# Minibinder mutants against a Lysobacter DUF2188 domain-containing protein

The target was a DUF2188 domain-containing protein from Lysobacter.

Target sequence: MPYRVELREQHNHGHLICSPATSEPHHSLQAAGEAARQDAVEHAKAHRVDVRVQIYAPSGQLALGTQVRHFEVAAARSAARPRLVAVSGGR

Starting minibinder sequence: NEKYNDNPTDKELEEDIKKLFKEAGIPAWIMLFGGIEKDDDGKKYYRLTIELYDKNKKFLVEKVYKLKTLEAYEELKDRLINLFIKFVENQ

Predicted structure:
């Protein structure tokens, strides 16, 4: 059994995110992690929310949990003038 | 910087991961997450936390890193994820 990706919004009662990464199996933890990060970043940027990433091993055991904070994707200085930085949660 | 972990060496990170796995047992679930906090002087820093859980999702151990910049935070997070994947896939 391949690796599985689950993505959830952190502050919306764990609302599930549907994306290519969550809809397909992955051959390795590396592949799952790369796909999850790509989709998590896209969602976090588009919706200005934090995304929780959970990757399950073929056994069904949770192998890796991480998050993409919206400040990680919104911190680009290039296009933004000094504007109010949205603080989505300190801890 | 005595309180900050801005540029740990690869050896220091590998030792941190090894110690965490030794305390937690292997295989274990790892959770990486973080946020923006302020120190006693009101100066912003980034907090990155690693938590390990056993196969029954019981909390085992955590390690905290304090980082001065978003770049340091993102870089360390990626390095730790890659090291964790390396450890897991070499089981």
């Amino acid at each position: 059994m391949p690796y599985r990706v689950e993505l959830r919004e952190q502050h919306n009662h764990g609302h599930l995110i549907c994306s290519p990464a969550t809809s397909e199996p992955h051959h390795s933890l590396q592949a799952a992690g790369e796909a999850a990060r790509q989709d998590a970043v896209e969602h976090a940027k588009a919706h200005r929310v934090d995304v929780r990433v959970q990757i399950y091993a073929p056994s069904g055991q949770l192998a890796l949990g991480t998050q993409v904070r919206h400040f990680e994707v919104a911190a680009a200085r290039s296009a933004a003038r000094p504007r109010l930085v949205a603080v989505s949660g300190g801890r | 910087n005595e309180k900050y972990n801005d540029n740990p060496t690869d050896k220091e990170l590998e030792e941190d991961i090894k110690k965490l796995f030794k305390e937690a047992g292997i295989p274990a679930w790892i959770m990486l997450f973080g946020g923006i906090e302020k120190d006693d002087d009101g100066k912003k820093y980034y907090r990155l936390t690693i938590e390990l859980y056993d196969k029954n999702k019981k909390f085992l151990v955590e390690k905290v890193y304090k980082l001065k910049t978003l770049e340091a935070y993102e870089e360390l997070k990626d390095r730790l994820i890659n090291l964790f994947i390396k450890f897991v896939e070499n089981q």

All structures and binding outcomes described here were computed predictions, with no measured affinities behind them.

Mutant 1. Gly34Gln, in the binder's first strand, was predicted to impair binding severely relative to the starting sequence, which remained the working design. The backbone of Gly34 had formed hydrogen bonds with target Gln67 and Arg69, whereas the mutant could not be placed reliably on the target. Glycine has no side chain, and so close an approach may have left no room for one.

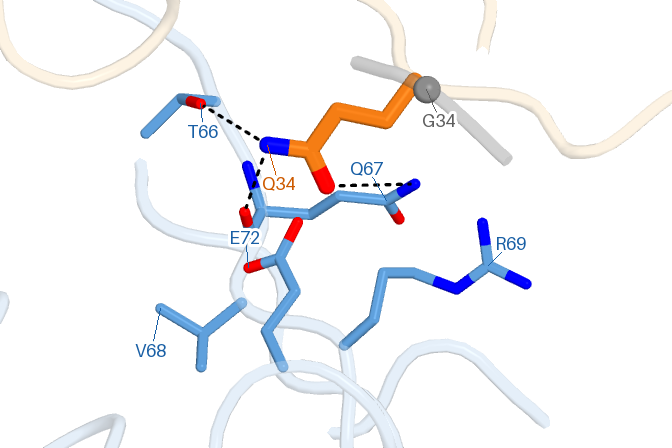
Gly34Gln near target Gln67, Val68 and Arg69, with the old residue in gray, the new one in orange and target residues in blue. Each close-up shows one of several predicted models, with close polar atoms joined by dashes; a bond that most other predictions lack is treated as absent in the text.

Mutant 2. Ile36Tyr, further along the same strand, gave a much poorer predicted binder and was discarded. Ile36 had rested against target Phe71, and no dependable binding geometry emerged with tyrosine. The larger, hydroxyl-bearing ring may have fitted poorly where a compact hydrocarbon had been.

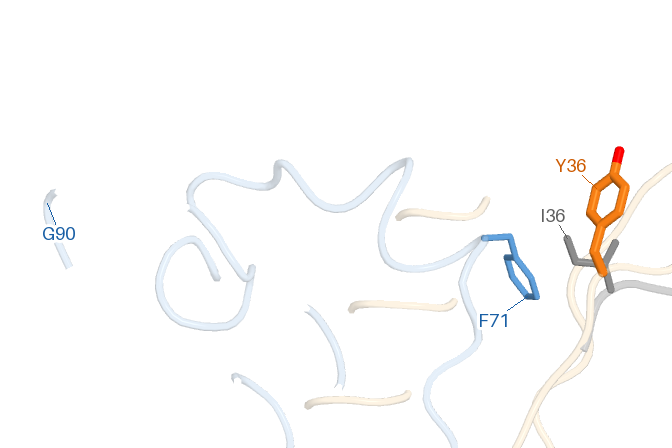
Ile36Tyr with target Phe71 and Gly90.

Mutant 3. Lys77Tyr, in the binder's second helix, was predicted to destabilize the complex and was not kept. Lys77 had formed a salt bridge with target Glu72 and a hydrogen bond to the backbone of target Gln67. The mutant's placement was uncertain, but a neutral ring cannot form that salt bridge, which plausibly accounted for the loss.

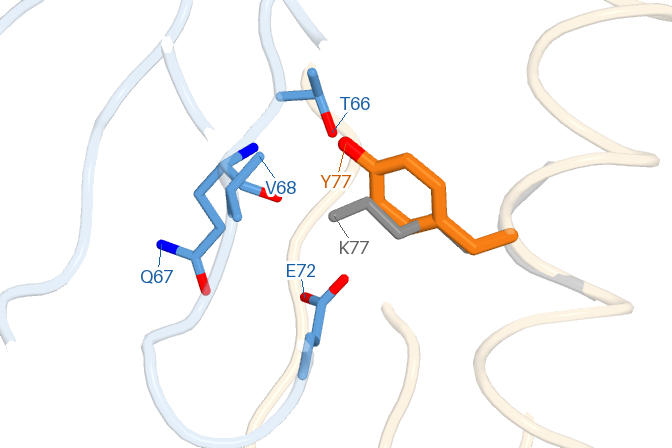
Lys77Tyr, overlaid on the working design's pose, with target Thr66, Gln67, Val68 and Glu72.

Mutant 4. Ile81Phe, a helical turn further on, was predicted to improve binding and entered the working design. Ile81 had only grazed target Leu64 and Thr66, while phenylalanine lay against both and reached target Gly33. The ring probably filled space beside that glycine which isoleucine had left empty. Elsewhere, binder Tyr73 gained a hydrogen bond to target Glu72, and binder Trp29 lost contact with target Leu64.

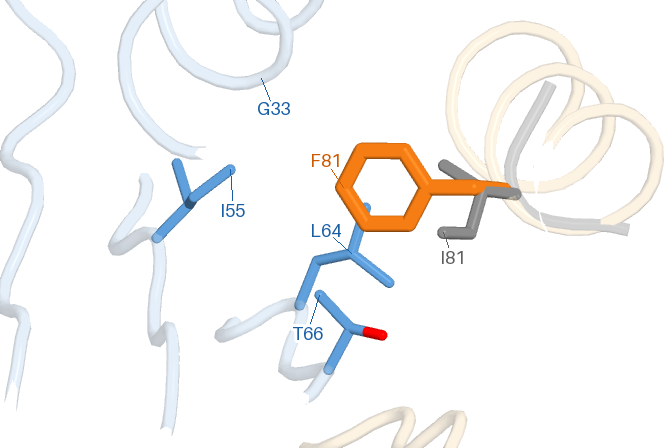
Ile81Phe with target Gly33, Ile55, Leu64 and Thr66.

Mutant 5. Lys77Trp and Phe81Ile together had a strongly negative predicted effect, and neither was retained. The pair removed both the amine that bonded to target Gln67 and Glu72 and the ring that covered target Gly33, Leu64 and Thr66, leaving no trustworthy model of the complex. Both losses probably mattered, although the tryptophan was not tested alone.

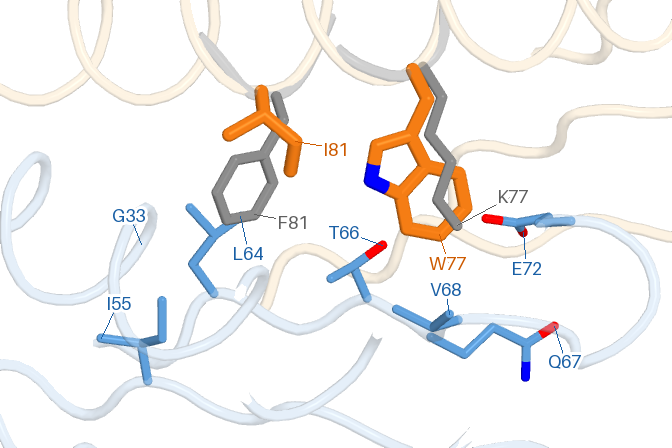
Lys77Trp and Phe81Ile, overlaid on the working design's pose, with target Gly33, Leu64, Thr66, Gln67 and Glu72.

Mutant 6. Gly34Lys was predicted to destabilize the complex greatly, so glycine stayed. The arrangement in which this backbone bonded to target Gln67 and Arg69 gave way to an ill-defined one. Charged lysine thus fared like neutral glutamine, suggesting that the problem was added bulk or lost backbone flexibility.

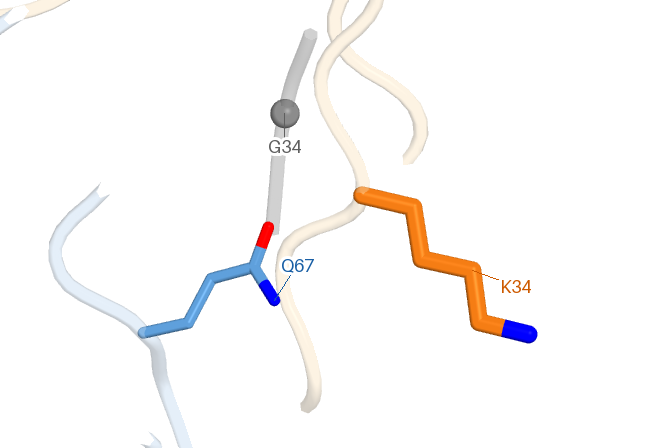
Gly34Lys, overlaid on the working design's pose, with target Gln67.

Mutant 7. Gly34Gln combined with Tyr73Trp produced a far poorer predicted binder and was dropped. Tyr73, in the second helix, had contacted target Phe71 and Glu72 and hydrogen-bonded to the latter, while Gly34 had engaged target Gln67 and Arg69. The mutant had no convincing bound position. Because Gly34Gln alone had been very damaging in the starting design, the result said little about tryptophan at position 73.

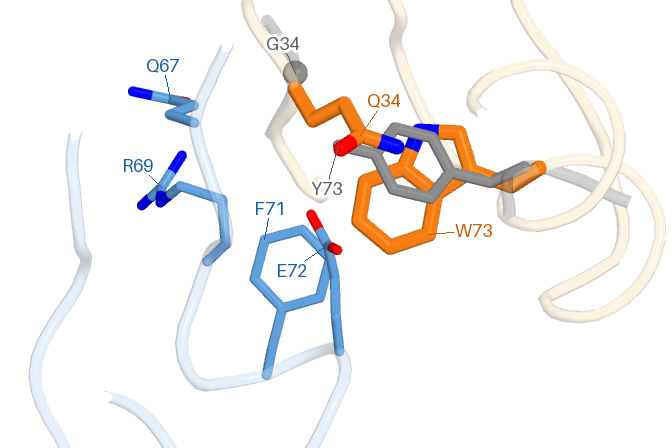
Gly34Gln and Tyr73Trp, overlaid on the working design's pose, with target Gln67, Arg69, Phe71 and Glu72.

Mutant 8. Glu89Ile, near the end of the second helix, was predicted to impair binding and was set aside. Glu89 had lain against target Leu29, but isoleucine merely brushed target Gln30, and binder Gly34 lost its hydrogen bond to target Gln67. The shorter, branched side chain may have lacked the reach of glutamate.

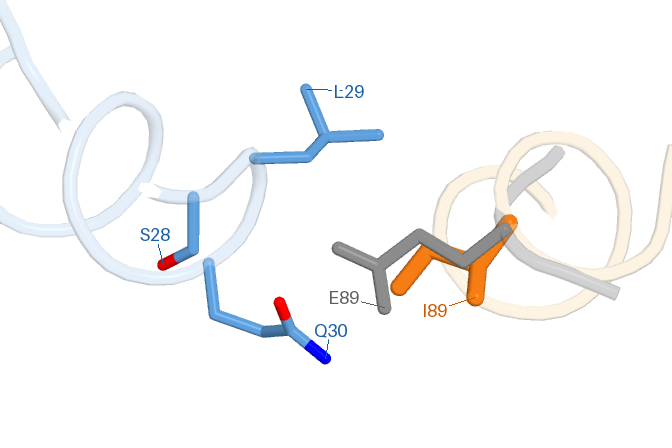
Glu89Ile with target Ser28, Leu29 and Gln30.

Mutant 9. For Ile36Met, the predicted effect was strongly negative, and isoleucine was retained. Ile36 had contacted target Phe71, but the methionine mutant could not be positioned with any certainty. As both tyrosine and flexible, nonpolar methionine did badly, this site appeared to need isoleucine's shape or the strand preference of a β-branched residue.

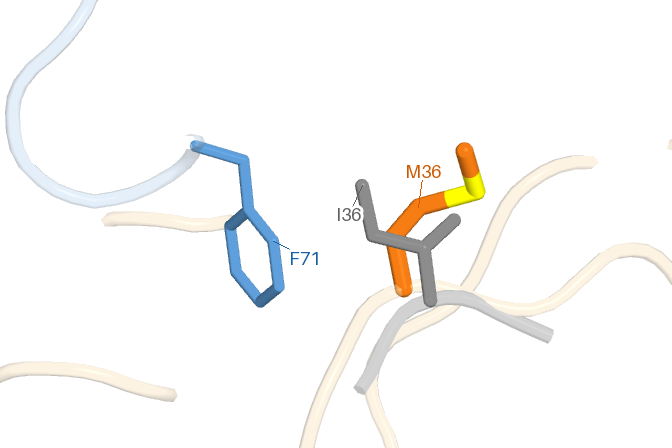
Ile36Met, overlaid on the working design's pose, with target Phe71.

Mutant 10. Phe81Tyr gave a poorer predicted binder and was not adopted. Tyrosine preserved the contacts with target Gly33, Leu64 and Thr66, reached target Arg37 and hydrogen-bonded to the Gly33 backbone, although binder Gly34 lost its bond to target Gln67. These contacts did not readily explain the decline. Burying the hydroxyl may have cost more than its hydrogen bond repaid.

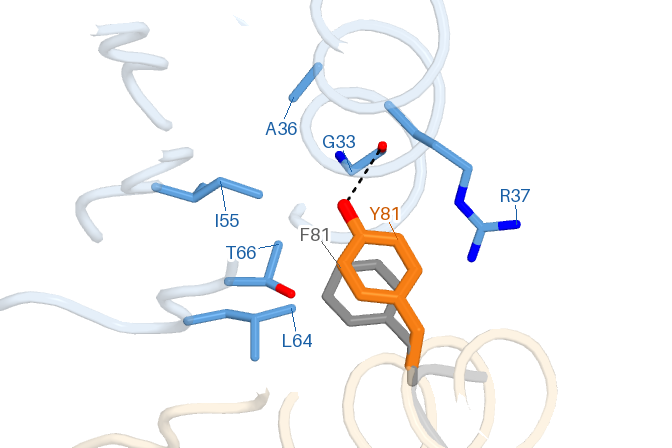
Phe81Tyr, with the earlier binder overlaid on the mutant's pose, among target Gly33, Arg37, Leu64 and Thr66.

Mutant 11. Ile85Gln, in the second helix, was predicted to destabilize the complex and was rejected. Isoleucine had contacted target Leu29 and Gln30, whereas glutamine kept only Leu29. On the binder's first strand, Ile30 gained contact with target Leu62 and Leu32 a backbone bond with target Gln67, while Gly34 lost its bond to Gln67. A polar amide was probably less suited than a hydrocarbon to the surface around Leu29.

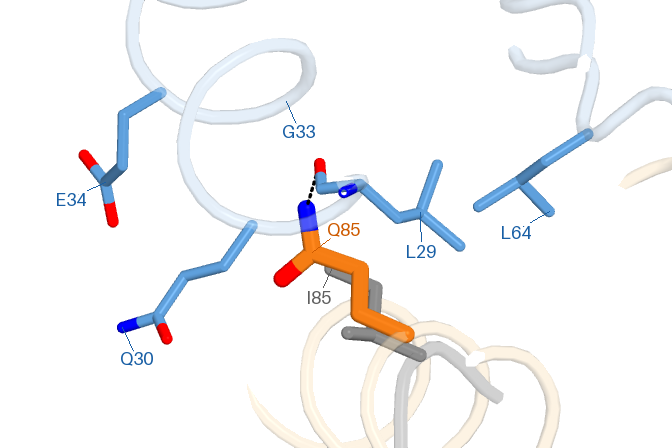
Ile85Gln with target Leu29, Gln30, Gly33 and Leu64.

Mutant 12. Lys77Met was predicted to impair binding sharply, leaving the working design unchanged. Methionine resembles lysine in length but lacks the amine that had engaged target Glu72 and the Gln67 backbone, and no reliable complex was obtained. Together with the tyrosine and tryptophan mutants, this pointed to the charged tip as the important feature.

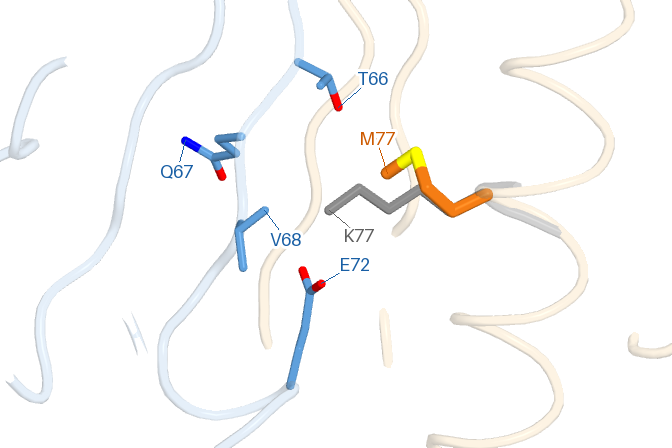
Lys77Met, overlaid on the working design's pose, with target Thr66, Gln67, Val68 and Glu72.

Mutant 13. Glu74Leu, in the second helix, yielded a much better predicted binder, which became the working design. Glu74 had made only marginal contact with target Glu72, whereas leucine settled against it. The mutation likely relieved repulsion between like charges while adding nonpolar contact near the salt bridge of binder Lys77. The first strand also adjusted: Trp29 regained target Leu64, Met31 met target Thr66, and Leu32 gained a backbone bond with target Gln67 as Gly34 lost its own.

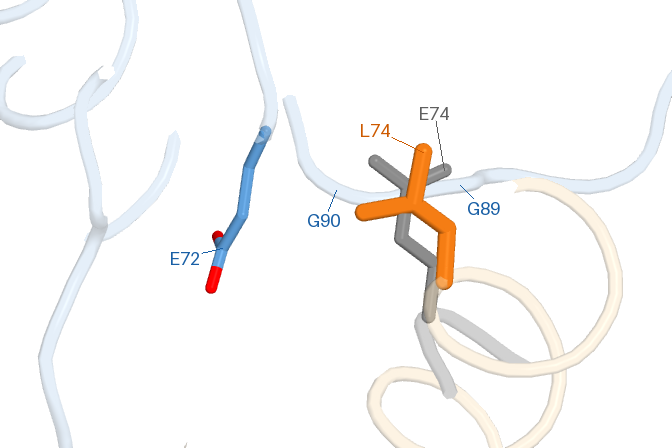
Glu74Leu with target Glu72, Gly89 and Gly90.

Mutant 14. Ile30Pro in the first strand and Lys57Asn in the third were together predicted to stabilize the complex, and both were carried forward. Proline kept isoleucine's contact with target Leu64 and its backbone bond with target Gly65 but, having no amide hydrogen, lost the bond with target Ala63. Binder Trp29 gained contact with that alanine. Asn57 lightly touched target Leu62, where lysine had made no lasting contact. Proline may have stiffened the strand in a useful shape, but the contacts offered no clear explanation, and neither mutation could be credited alone.

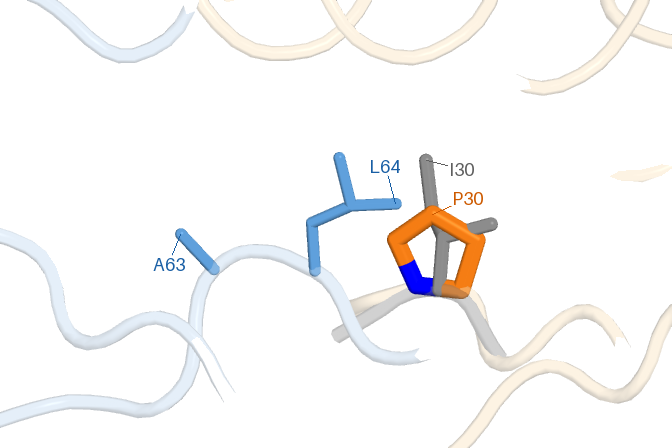
Ile30Pro with target Ala63 and Leu64.

Mutant 15. Glu71Val and Phe81Ala, both in the second helix, had a large negative predicted effect and were discarded. Phe81 had covered target Gly33, Arg37, Leu64 and Thr66, none of which alanine held. Position 71 went from no persistent contact to a glancing one with target Arg83. Binder Trp29 and Phe84 lost target Leu64 and binder Met31 lost target Thr66, although Trp29 gained target Gln61. Removal of the ring seemed the likelier cause, but the mutations were not separated.

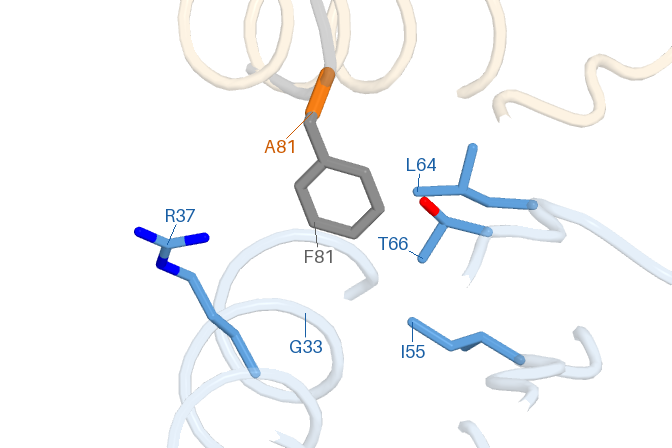
Phe81Ala with target Gly33, Arg37, Ile55, Leu64 and Thr66.

Mutant 16. Val88Met, late in the second helix, had an essentially neutral predicted effect and was not taken up. Both side chains rested against target Leu29. The position seemed to accept a longer nonpolar residue without gaining from it.

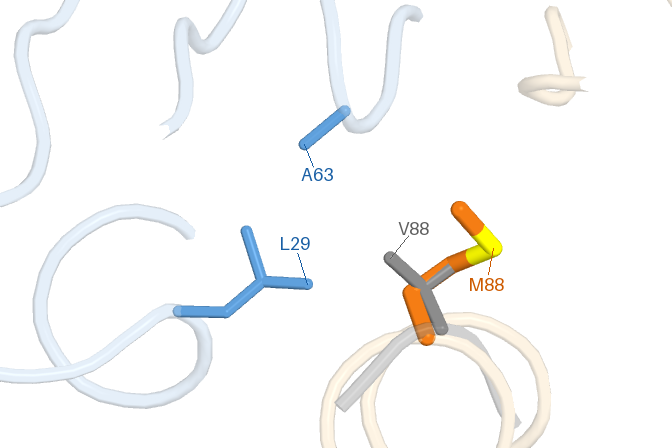
Val88Met with target Leu29 and Ala63.

Mutant 17. Leu32Ile, in the first strand, left predicted binding about the same, and leucine was kept. The backbone hydrogen bonds with target Gly65, Thr66 and Gln67 persisted, while binder Ile85 replaced Phe84 against target Leu64. This position engaged the target through its main chain, which probably explained why a conservative exchange mattered little.

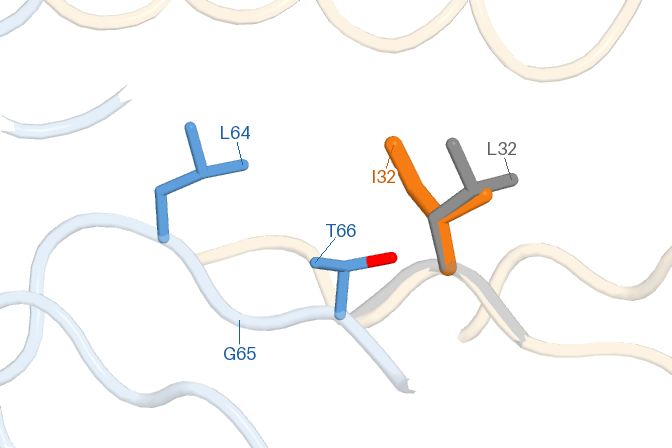
Leu32Ile with target Leu64, Gly65 and Thr66.

The best design overall was mutant 14, which carried Ile30Pro, Lys57Asn, Glu74Leu and Ile81Phe. It was a far better predicted binder than the starting design, and its interface was modelled with confidence.

Final sequence: NEKYNDNPTDKELEEDIKKLFKEAGIPAWPMLFGGIEKDDDGKKYYRLTIELYDKNNKFLVEKVYKLKTLEAYLELKDRLFNLFIKFVENQ

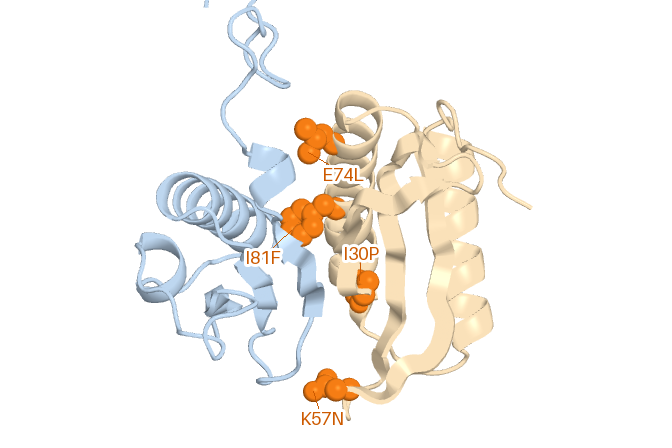
The whole final complex, with the target in pale blue, the binder in pale orange and the side chains that differ from the start as orange spheres.

Overall, the predictions favored a binder that paired a strand with target Gly65 to Arg69 and laid a helix alongside it. Binder positions 30, 32 and 34 supplied the backbone hydrogen bonds, with Trp29 covering target Leu62 to Leu64. Proline at 30 was favored in combination with Asn57, and either leucine or isoleucine served at 32. Glycine was strongly preferred at 34, as was isoleucine at 36 against target Phe71.

On the binder helix, the predictions favored complementary partners for target Glu72: positively charged lysine at 77 and nonpolar leucine at 74. They also favored phenylalanine at 81, over target Gly33, Leu64 and Thr66. Around target Leu29, the preferred residues were isoleucine at 85, valine or methionine at 88 and glutamate at 89. The changes to avoid, by these predictions, were long side chains at 34, tyrosine or methionine at 36, an acid at 74, loss of the charge at 77, a smaller or hydroxyl-bearing residue at 81, a polar amide at 85 and isoleucine at 89.